# Mutations in an antibody Fv designed against thioredoxin

The target was thioredoxin from a candidate division WOR-3 bacterium.

Target sequence: MILYLFGNQNCDICKKILEKLRYYKENFNKDIEIIYFDTETPDGMAEACFYDVWDIPQVILMKDGKIIKRWQKTAPTFEELNQLWKS

Starting Fv sequence: VH: EVQLLESGGGLVQPGGSLRLSCAASGITFSNGSFSYWVRQAPGKGLEWIGSILSGSKTYTYYADSAKGRFTISRDNSKNTLYLQMNSLRAEDTAVYYCARFVPIGGKRRELWGQGTLVTVSS VL: DIQMTQSPSSLSASVGDRVTITCQASESIDPARLAWYQQKPGKAPKLLIYRADNLESGVPSRFSGSGSGTDFTLTISSLQPEDFATYYCQQYKTSSTLRLTFGGGTKVEIK

Backbone model:
Amino acid sequence: MILYLFGNQNCDICKKILEKLRYYKENFNKDIEIIYFDTETPDGMAEACFYDVWDIPQVILMKDGKIIKRWQKTAPTFEELNQLWKS
Amino acid sequence: EVQLLESGGGLVQPGGSLRLSCAASGITFSNGSFSYWVRQAPGKGLEWIGSILSGSKTYTYYADSAKGRFTISRDNSKNTLYLQMNSLRAEDTAVYYCARFVPIGGKRRELWGQGTLVTVSS
Amino acid sequence: DIQMTQSPSSLSASVGDRVTITCQASESIDPARLAWYQQKPGKAPKLLIYRADNLESGVPSRFSGSGSGTDFTLTISSLQPEDFATYYCQQYKTSSTLRLTFGGGTKVEIK
Repeated sequence: MILYLFGNQNCDICKKILEKLRYYKENFNKDIEIIYFDTETPDGMAEACFYDVWDIPQVILMKDGKIIKRWQKTAPTFEELNQLWKS
Repeated sequence: EVQLLESGGGLVQPGGSLRLSCAASGITFSNGSFSYWVRQAPGKGLEWIGSILSGSKTYTYYADSAKGRFTISRDNSKNTLYLQMNSLRAEDTAVYYCARFVPIGGKRRELWGQGTLVTVSS
Repeated sequence: DIQMTQSPSSLSASVGDRVTITCQASESIDPARLAWYQQKPGKAPKLLIYRADNLESGVPSRFSGSGSGTDFTLTISSLQPEDFATYYCQQYKTSSTLRLTFGGGTKVEIK
């Protein structure tokens, strides 16, 4: 499973969410992958369009190319991530 | 109602130029957008020509068949996409479609215009 | 560039048939970047399936998509008269060039 984070460098909430997700990876599940999309780059902006991301920050949990869950302007809890990982 | 309307097609001689327009109506974009041009020669499949990605910066990308001859531009104040075609050749004869991703209610919507015919012939 | 190979190039089928169309990419692609389009003569292409298996709004549930890696499939579970058309797969590549590639198309005709 992969976590996508959509954000940019001028977004303080985006930075806090990234830190929280990295902390989760390091302390609870090192096998989870985190991919950051900077919406001020061409690739990140294109990905935002394809995933219907219109406001940042947004976190998307992906499994096998499918969207499992979205969080707008907030991060998933560690309990949520653990539960979705075991599914 | 959100619609795309292409215009500017017609008959042109080889070596000539045309400018196609694709106007959107019924929507105001609140964020960046991804738009592209696709052509279809008579009896043939779909061919991507180029893309424009607009936000705080604008990026354009072209198929090899279009590089150096075609230019995609956009007027955000008019919600209009343009395709400038120069040095036209007989093989550029096709129906030209514009397509745009449009964010409505947090869902992806992809809109296509009706197409405009470009004929390049002596 | 990624090449998209559709098969078959054409097929004949009857109303009620199950139709399967395949699309093979020249390299592994993210399913999130794969789409299917329907086109009827004289009309613009219409998006059917996005992100490999998500139906666009208003598309009947008889249409479905699946696949991963290089191999993707569009299925029509019970062909209807309005489904006789040409179908295209399309992929979107974001790395460095933002290029789109269409498959060659599959024409579905009345048997």

All structures and outcomes below were predicted rather than measured, and real binding may differ.

## 1. Tryptophan in place of L:Tyr92

Grafting tryptophan in place of L:Tyr92 onto the starting Fv, the first template, left its predicted grip on the target essentially unchanged. (Chains are numbered sequentially; H: and L: mark heavy and light chain residues, and target residues have no prefix.) The CDR-L3 tyrosine lay against Phe50, and the larger indole also reached Ala46. L:Thr94 gained contact with Ala46 and L:Ser96 a backbone hydrogen bond to Asp43, but H:Phe34 left Phe50, perhaps offsetting these gains. The mutation was not kept.

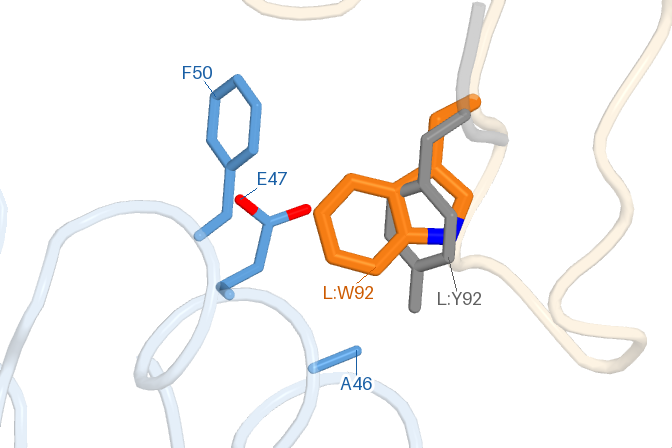
Tryptophan (orange) in place of L:Tyr92 (gray), with target residues Ala46, Glu47 and Phe50 in blue. These views use one predicted model apiece and draw its polar contacts as dashes; some don't hold up in repeat predictions, and the text doesn't count them.

## 2. Asparagine in place of L:Arg33

Asparagine in place of L:Arg33, when introduced into the template, shifted predicted binding unfavorably. The CDR-L1 arginine formed a salt bridge with Glu47, whereas the asparagine could not be positioned reliably. A short, neutral amide probably could not replace that charge pair, and arginine was retained.

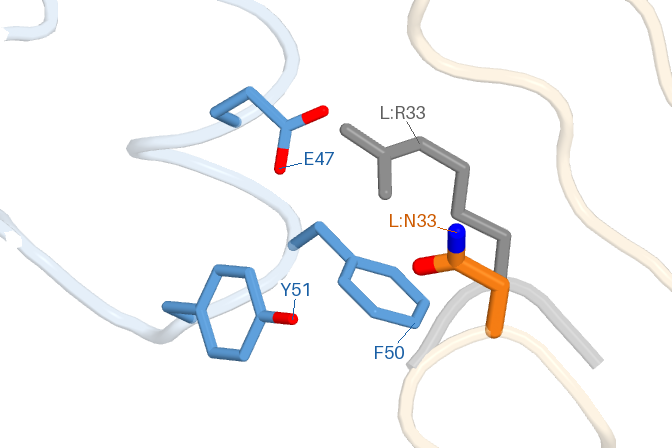
Asparagine in place of L:Arg33, with target residues Glu47, Phe50 and Tyr51.

## 3. Valine in place of H:Leu53

Predicted binding with valine in place of H:Leu53 was about the same. The CDR-H2 leucine covered Pro42, Met45 and Ala46 on a target helix, while the shorter valine reached only Met45. The framework residue H:Tyr61 picked up Pro42, which may have compensated. The template kept leucine.

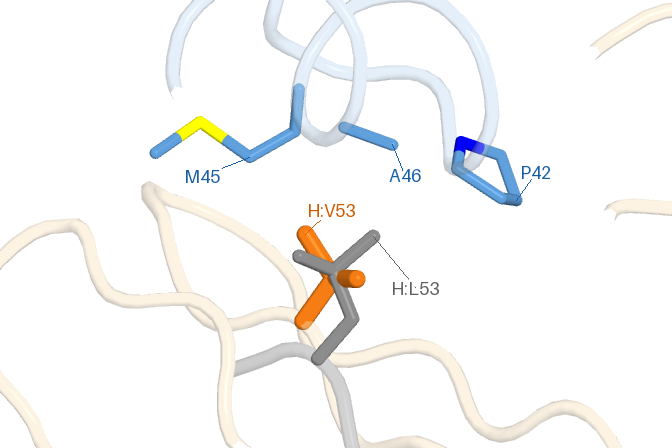
Valine in place of H:Leu53, with target residues Pro42, Met45 and Ala46.

## 4. Phenylalanine in place of H:Tyr59 and arginine in place of H:Phe101

Grafting phenylalanine in place of H:Tyr59 and arginine in place of H:Phe101 onto the template greatly improved its predicted grip. In CDR-H2, the tyrosine had touched only Pro42, whereas phenylalanine lay across Glu40, Thr41, Pro42 and Met45. In CDR-H3, arginine preserved the contact with Phe50. H:Lys57 reached Glu40, and H:Tyr61 met Pro42 and hydrogen-bonded to its backbone, while H:Leu53 lost that proline.

Removing the hydroxyl may have let the ring settle more closely, but neither mutation was tested alone. Both were carried forward.

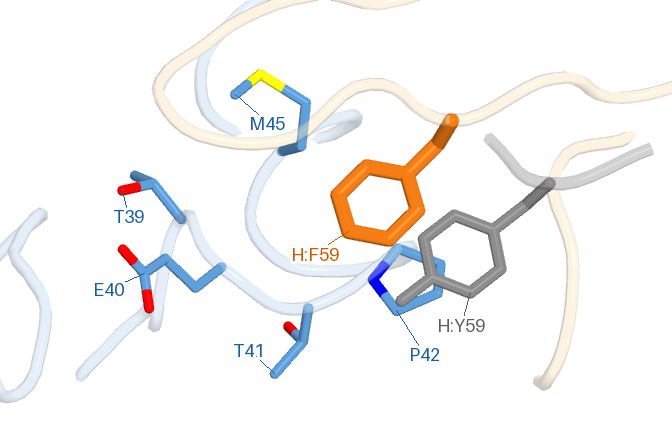
Phenylalanine in place of H:Tyr59, with target residues Thr39, Glu40, Thr41, Pro42 and Met45.

## 5. Asparagine in place of L:Arg51 and leucine in place of L:Tyr92

Asparagine in place of L:Arg51 and leucine in place of L:Tyr92, when introduced together, shifted modelled binding unfavorably. The CDR-L2 arginine had formed a salt bridge with Asp52 and a hydrogen bond to the Phe50 backbone; asparagine made no lasting contact. Leucine still touched Phe50 but lacked the tyrosine's hydrogen bond to Glu47. The salt bridge from L:Asp53 to Lys66 also disappeared, as did H:Tyr61 packing against Pro42. Lost polar contacts plausibly explained the decline, though the two mutations could not be separated. Neither was kept.

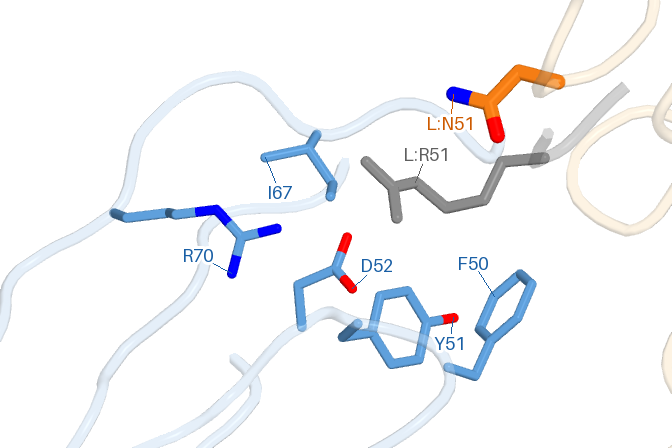
Asparagine in place of L:Arg51, with target residues Phe50, Tyr51, Asp52, Ile67 and Arg70.

## 6. Tryptophan in place of L:Tyr92

Predicted binding with tryptophan in place of L:Tyr92, now on the template from variant 4, was stronger. The tyrosine had touched Phe50 and hydrogen-bonded to Glu47; the indole rested against Glu47, Phe50 and Tyr51. L:Arg51 lost its hydrogen bond to the Phe50 backbone. Because the same mutation was neutral in variant 1, its benefit appeared to depend on the surrounding interface. This variant became the template.

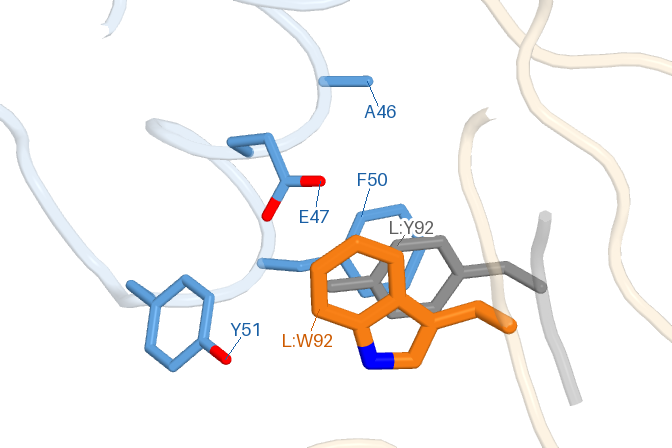
Tryptophan in place of L:Tyr92, with target residues Ala46, Glu47, Phe50 and Tyr51.

## 7. Serine in place of L:Trp92

Grafting serine in place of L:Trp92 onto the template left its computed grip about the same. Serine retained Phe50 but lost Glu47 and Tyr51, while H:Arg108 gained contact with Trp54. The contacts did not readily explain this tolerance, which suggested that a large ring was not essential here. Tryptophan stayed in the template.

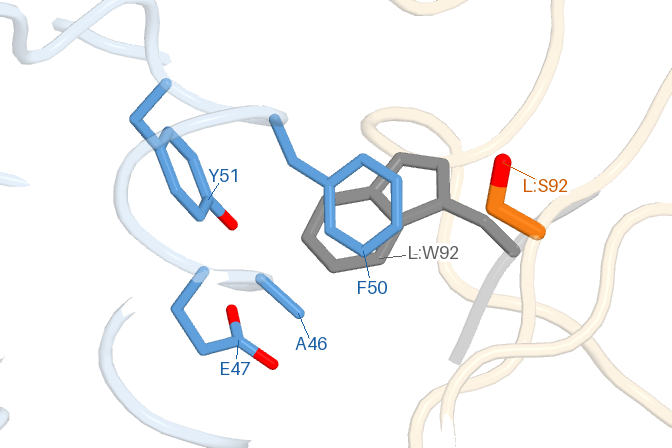
Serine in place of L:Trp92, with target residues Ala46, Glu47, Phe50 and Tyr51.

## 8. Leucine in place of H:Phe59

Leucine in place of H:Phe59, when introduced into the template, shifted predicted binding sharply for the worse. The ring had spanned Glu40, Thr41, Pro42 and Met45, whereas the position of the leucine was uncertain. Hydrophobicity alone seemed insufficient, perhaps because a branched side chain could not reproduce the flat face of the ring. The mutation was discarded.

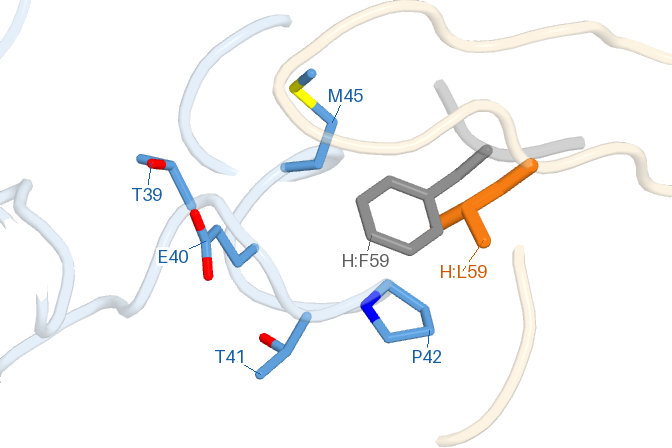
Leucine in place of H:Phe59, with target residues Thr39, Glu40, Thr41, Pro42 and Met45.

## 9. Glutamate in place of L:Arg51

Predicted binding with glutamate in place of L:Arg51 was much weaker. Arginine had paired with Asp52 and leaned on Ile67, despite the positive Arg70 nearby. Glutamate only grazed Ile67, and L:Ala32 lost contact with Tyr51. The charge reversal probably turned attraction to Asp52 into repulsion, and no compensating bridge to Arg70 appeared. Arginine was retained.

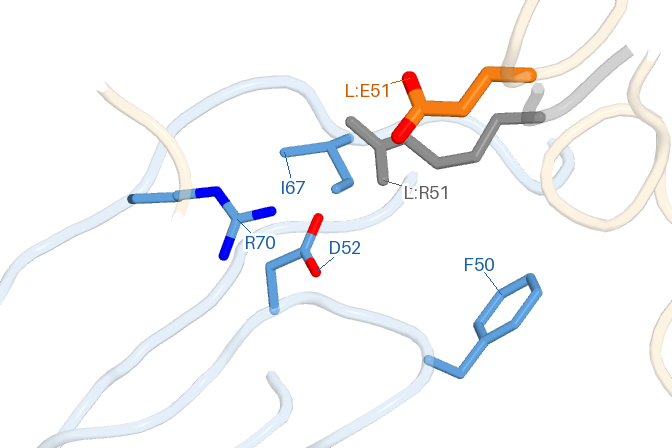
Glutamate in place of L:Arg51, with target residues Phe50, Asp52, Ile67 and Arg70.

## 10. Leucine in place of H:Arg101 and isoleucine in place of L:Leu98

Grafting leucine in place of H:Arg101 and isoleucine in place of L:Leu98 onto the template greatly loosened its predicted grip. In this template, the arginine hydrogen-bonded to the Cys49 backbone and lay against Trp54; its replacement touched only Phe50. In CDR-L3, L:Leu98 had sat against Ala46 and Phe50, whereas isoleucine merely brushed Pro42 and Ala46.

H:Arg108 gained contacts with Phe50 and Asp52, and L:Arg51 regained its hydrogen bond to the Phe50 backbone. However, H:Leu53 left Cys49, H:Lys57 left Glu40, and H:Tyr61 lost its hydrogen bond to Pro42. Either the missing arginine hydrogen bond or the altered branching at L:98 could have unsettled the interface. Neither mutation was kept.

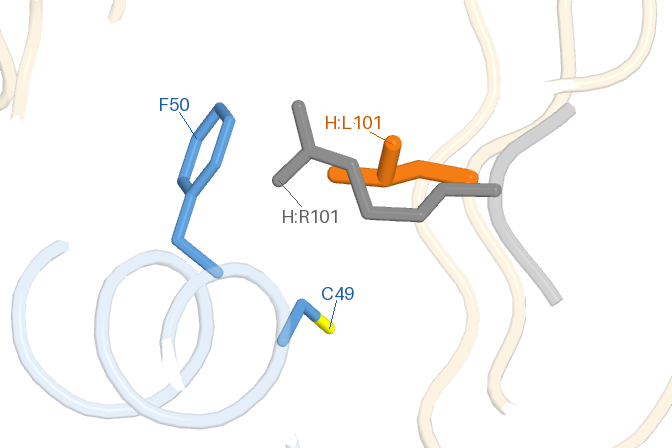
Leucine in place of H:Arg101, with the old binder superimposed on the new pose and target residues Cys49 and Phe50 shown.

## 11. Lysine in place of H:Gly32

Modelled binding with lysine in place of H:Gly32 was stronger. The CDR-H1 glycine had scarcely reached Trp54. Lysine lay against that residue, hydrogen-bonded to its backbone and formed a salt bridge with Asp55, while L:Asp30 gained contact with Gly65. Having a side chain to engage this target loop probably helped, although this variant did not distinguish packing from charge. The mutation was carried forward.

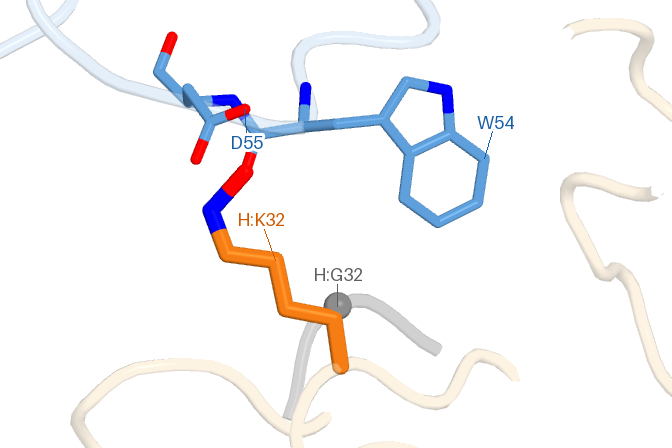
Lysine in place of H:Gly32, with target residues Trp54 and Asp55.

## 12. Tryptophan in place of H:Phe59

Grafting tryptophan in place of H:Phe59 onto the template greatly loosened its computed grip. The indole touched the same residues as phenylalanine (Glu40, Thr41, Pro42 and Met45), so its own contacts did not explain the decline. Elsewhere, H:Lys32 and H:Phe34 lost their packing against Trp54 and H:Lys57 left Glu40, although L:Thr94 gained Phe50. The bulkier ring may have displaced the heavy chain loops. Phenylalanine was retained.

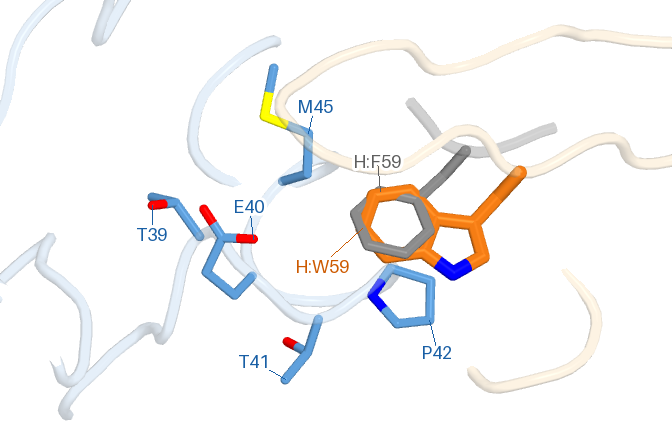
Tryptophan in place of H:Phe59, with target residues Thr39, Glu40, Thr41, Pro42 and Met45.

## 13. Phenylalanine in place of H:Tyr36

Phenylalanine in place of H:Tyr36, when introduced into the template, left predicted binding about where it was. The CDR-H1 tyrosine had no consistent target contact, whereas phenylalanine met Cys49 and Phe50. H:Phe34 gained Ala48 and H:Arg101 gained Trp54, while L:Asp30 lost Gly65. The added packing brought no clear benefit, and the mutation was not kept.

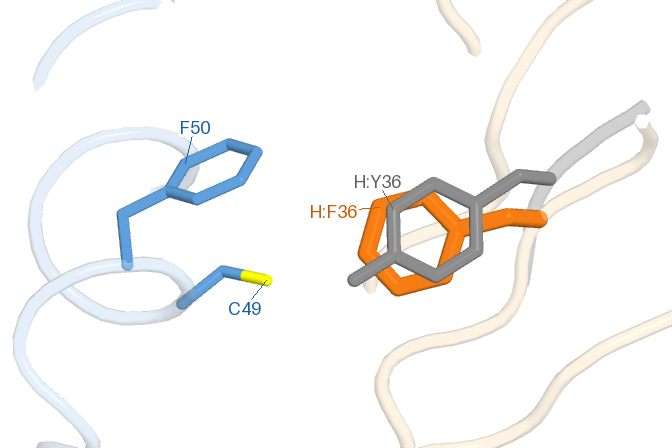
Phenylalanine in place of H:Tyr36, with target residues Cys49 and Phe50.

## 14. Proline in place of H:Lys32

Predicted binding with proline in place of H:Lys32 was about the same. Proline stayed against Trp54 but lost the hydrogen bond to its backbone and the salt bridge with Asp55. Packing on Trp54 may therefore have mattered more than charge, although new backbone hydrogen bonds from L:Ser96 and L:Thr97 to Asp43 could also have compensated. The template kept lysine.

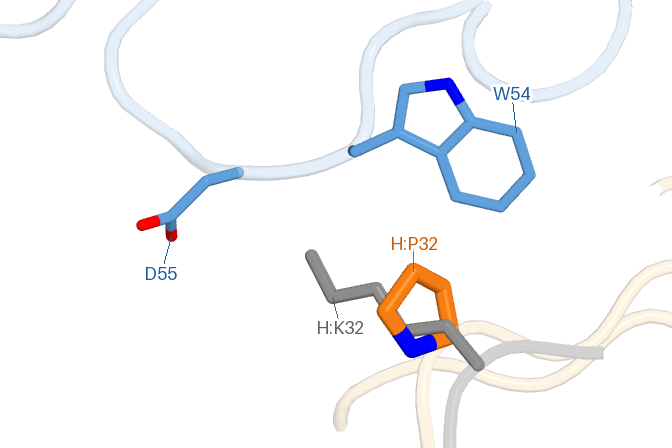
Proline in place of H:Lys32, with target residues Trp54 and Asp55.

## 15. Asparagine in place of L:Arg33

Grafting asparagine in place of L:Arg33 onto the current template greatly loosened its predicted grip. The salt bridge with Glu47 vanished, and asparagine only skimmed Phe50. The neighboring L:Asp30 and L:Ala32 lost, respectively, their packing and backbone hydrogen bond with Gly65, and H:Tyr61 left Ala46. Together with variant 2, this suggested that the charge pair mattered in both templates, and here it may also have steadied CDR-L1. The mutation was discarded.

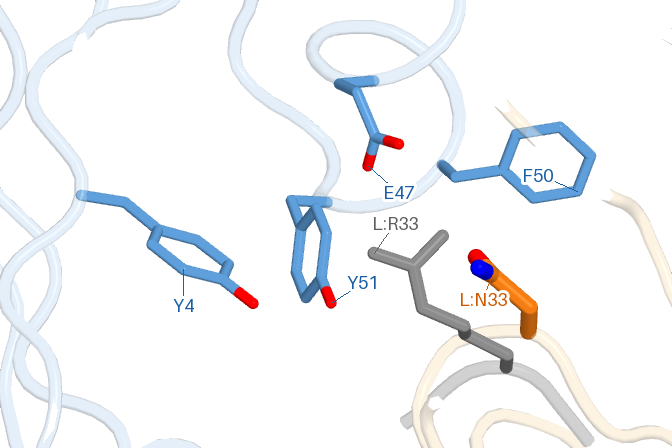
Asparagine in place of L:Arg33, with target residues Tyr4, Glu47, Phe50 and Tyr51.

## Final design and preferences of the target

The best design was variant 11, which carried H:Lys32, H:Phe59, H:Arg101 and L:Trp92. Its predicted binding was far better than that of the starting Fv, and its interface was modelled with moderate confidence.

Final Fv sequence: VH: EVQLLESGGGLVQPGGSLRLSCAASGITFSNKSFSYWVRQAPGKGLEWIGSILSGSKTFTYYADSAKGRFTISRDNSKNTLYLQMNSLRAEDTAVYYCARRVPIGGKRRELWGQGTLVTVSS VL: DIQMTQSPSSLSASVGDRVTITCQASESIDPARLAWYQQKPGKAPKLLIYRADNLESGVPSRFSGSGSGTDFTLTISSLQPEDFATYYCQQWKTSSTLRLTFGGGTKVEIK

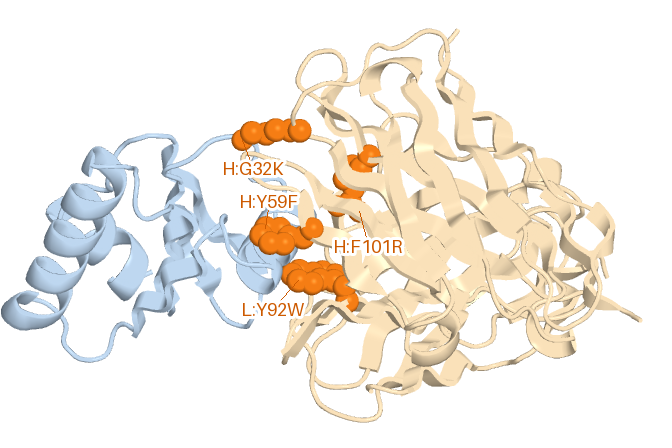
The final complex, with the target in pale blue, the binder in pale orange and the side chains that differ from the start as orange spheres.

The predictions favored a binder that covered the target helix from Pro42 to Tyr51 with largely nonpolar side chains and paired nearby acidic residues with arginine, notably L:Arg33 with Glu47 and L:Arg51 with Asp52. At H:59 they favored phenylalanine, lying across Glu40 to Pro42 and Met45. At H:32 they favored a side chain against Trp54, with lysine and proline serving comparably. H:Arg101 at the Cys49 backbone and L:Leu98 against Ala46 and Phe50 belonged to the favored arrangement, although neither contribution was isolated.

Tryptophan at L:92 helped in one template, but serine did about as well. Valine at H:53 and phenylalanine at H:36 were tolerated without gain. The predictions disfavored leucine or tryptophan at H:59, asparagine at L:33, a negative charge at L:51, and the pairing of H:Leu101 with L:Ile98.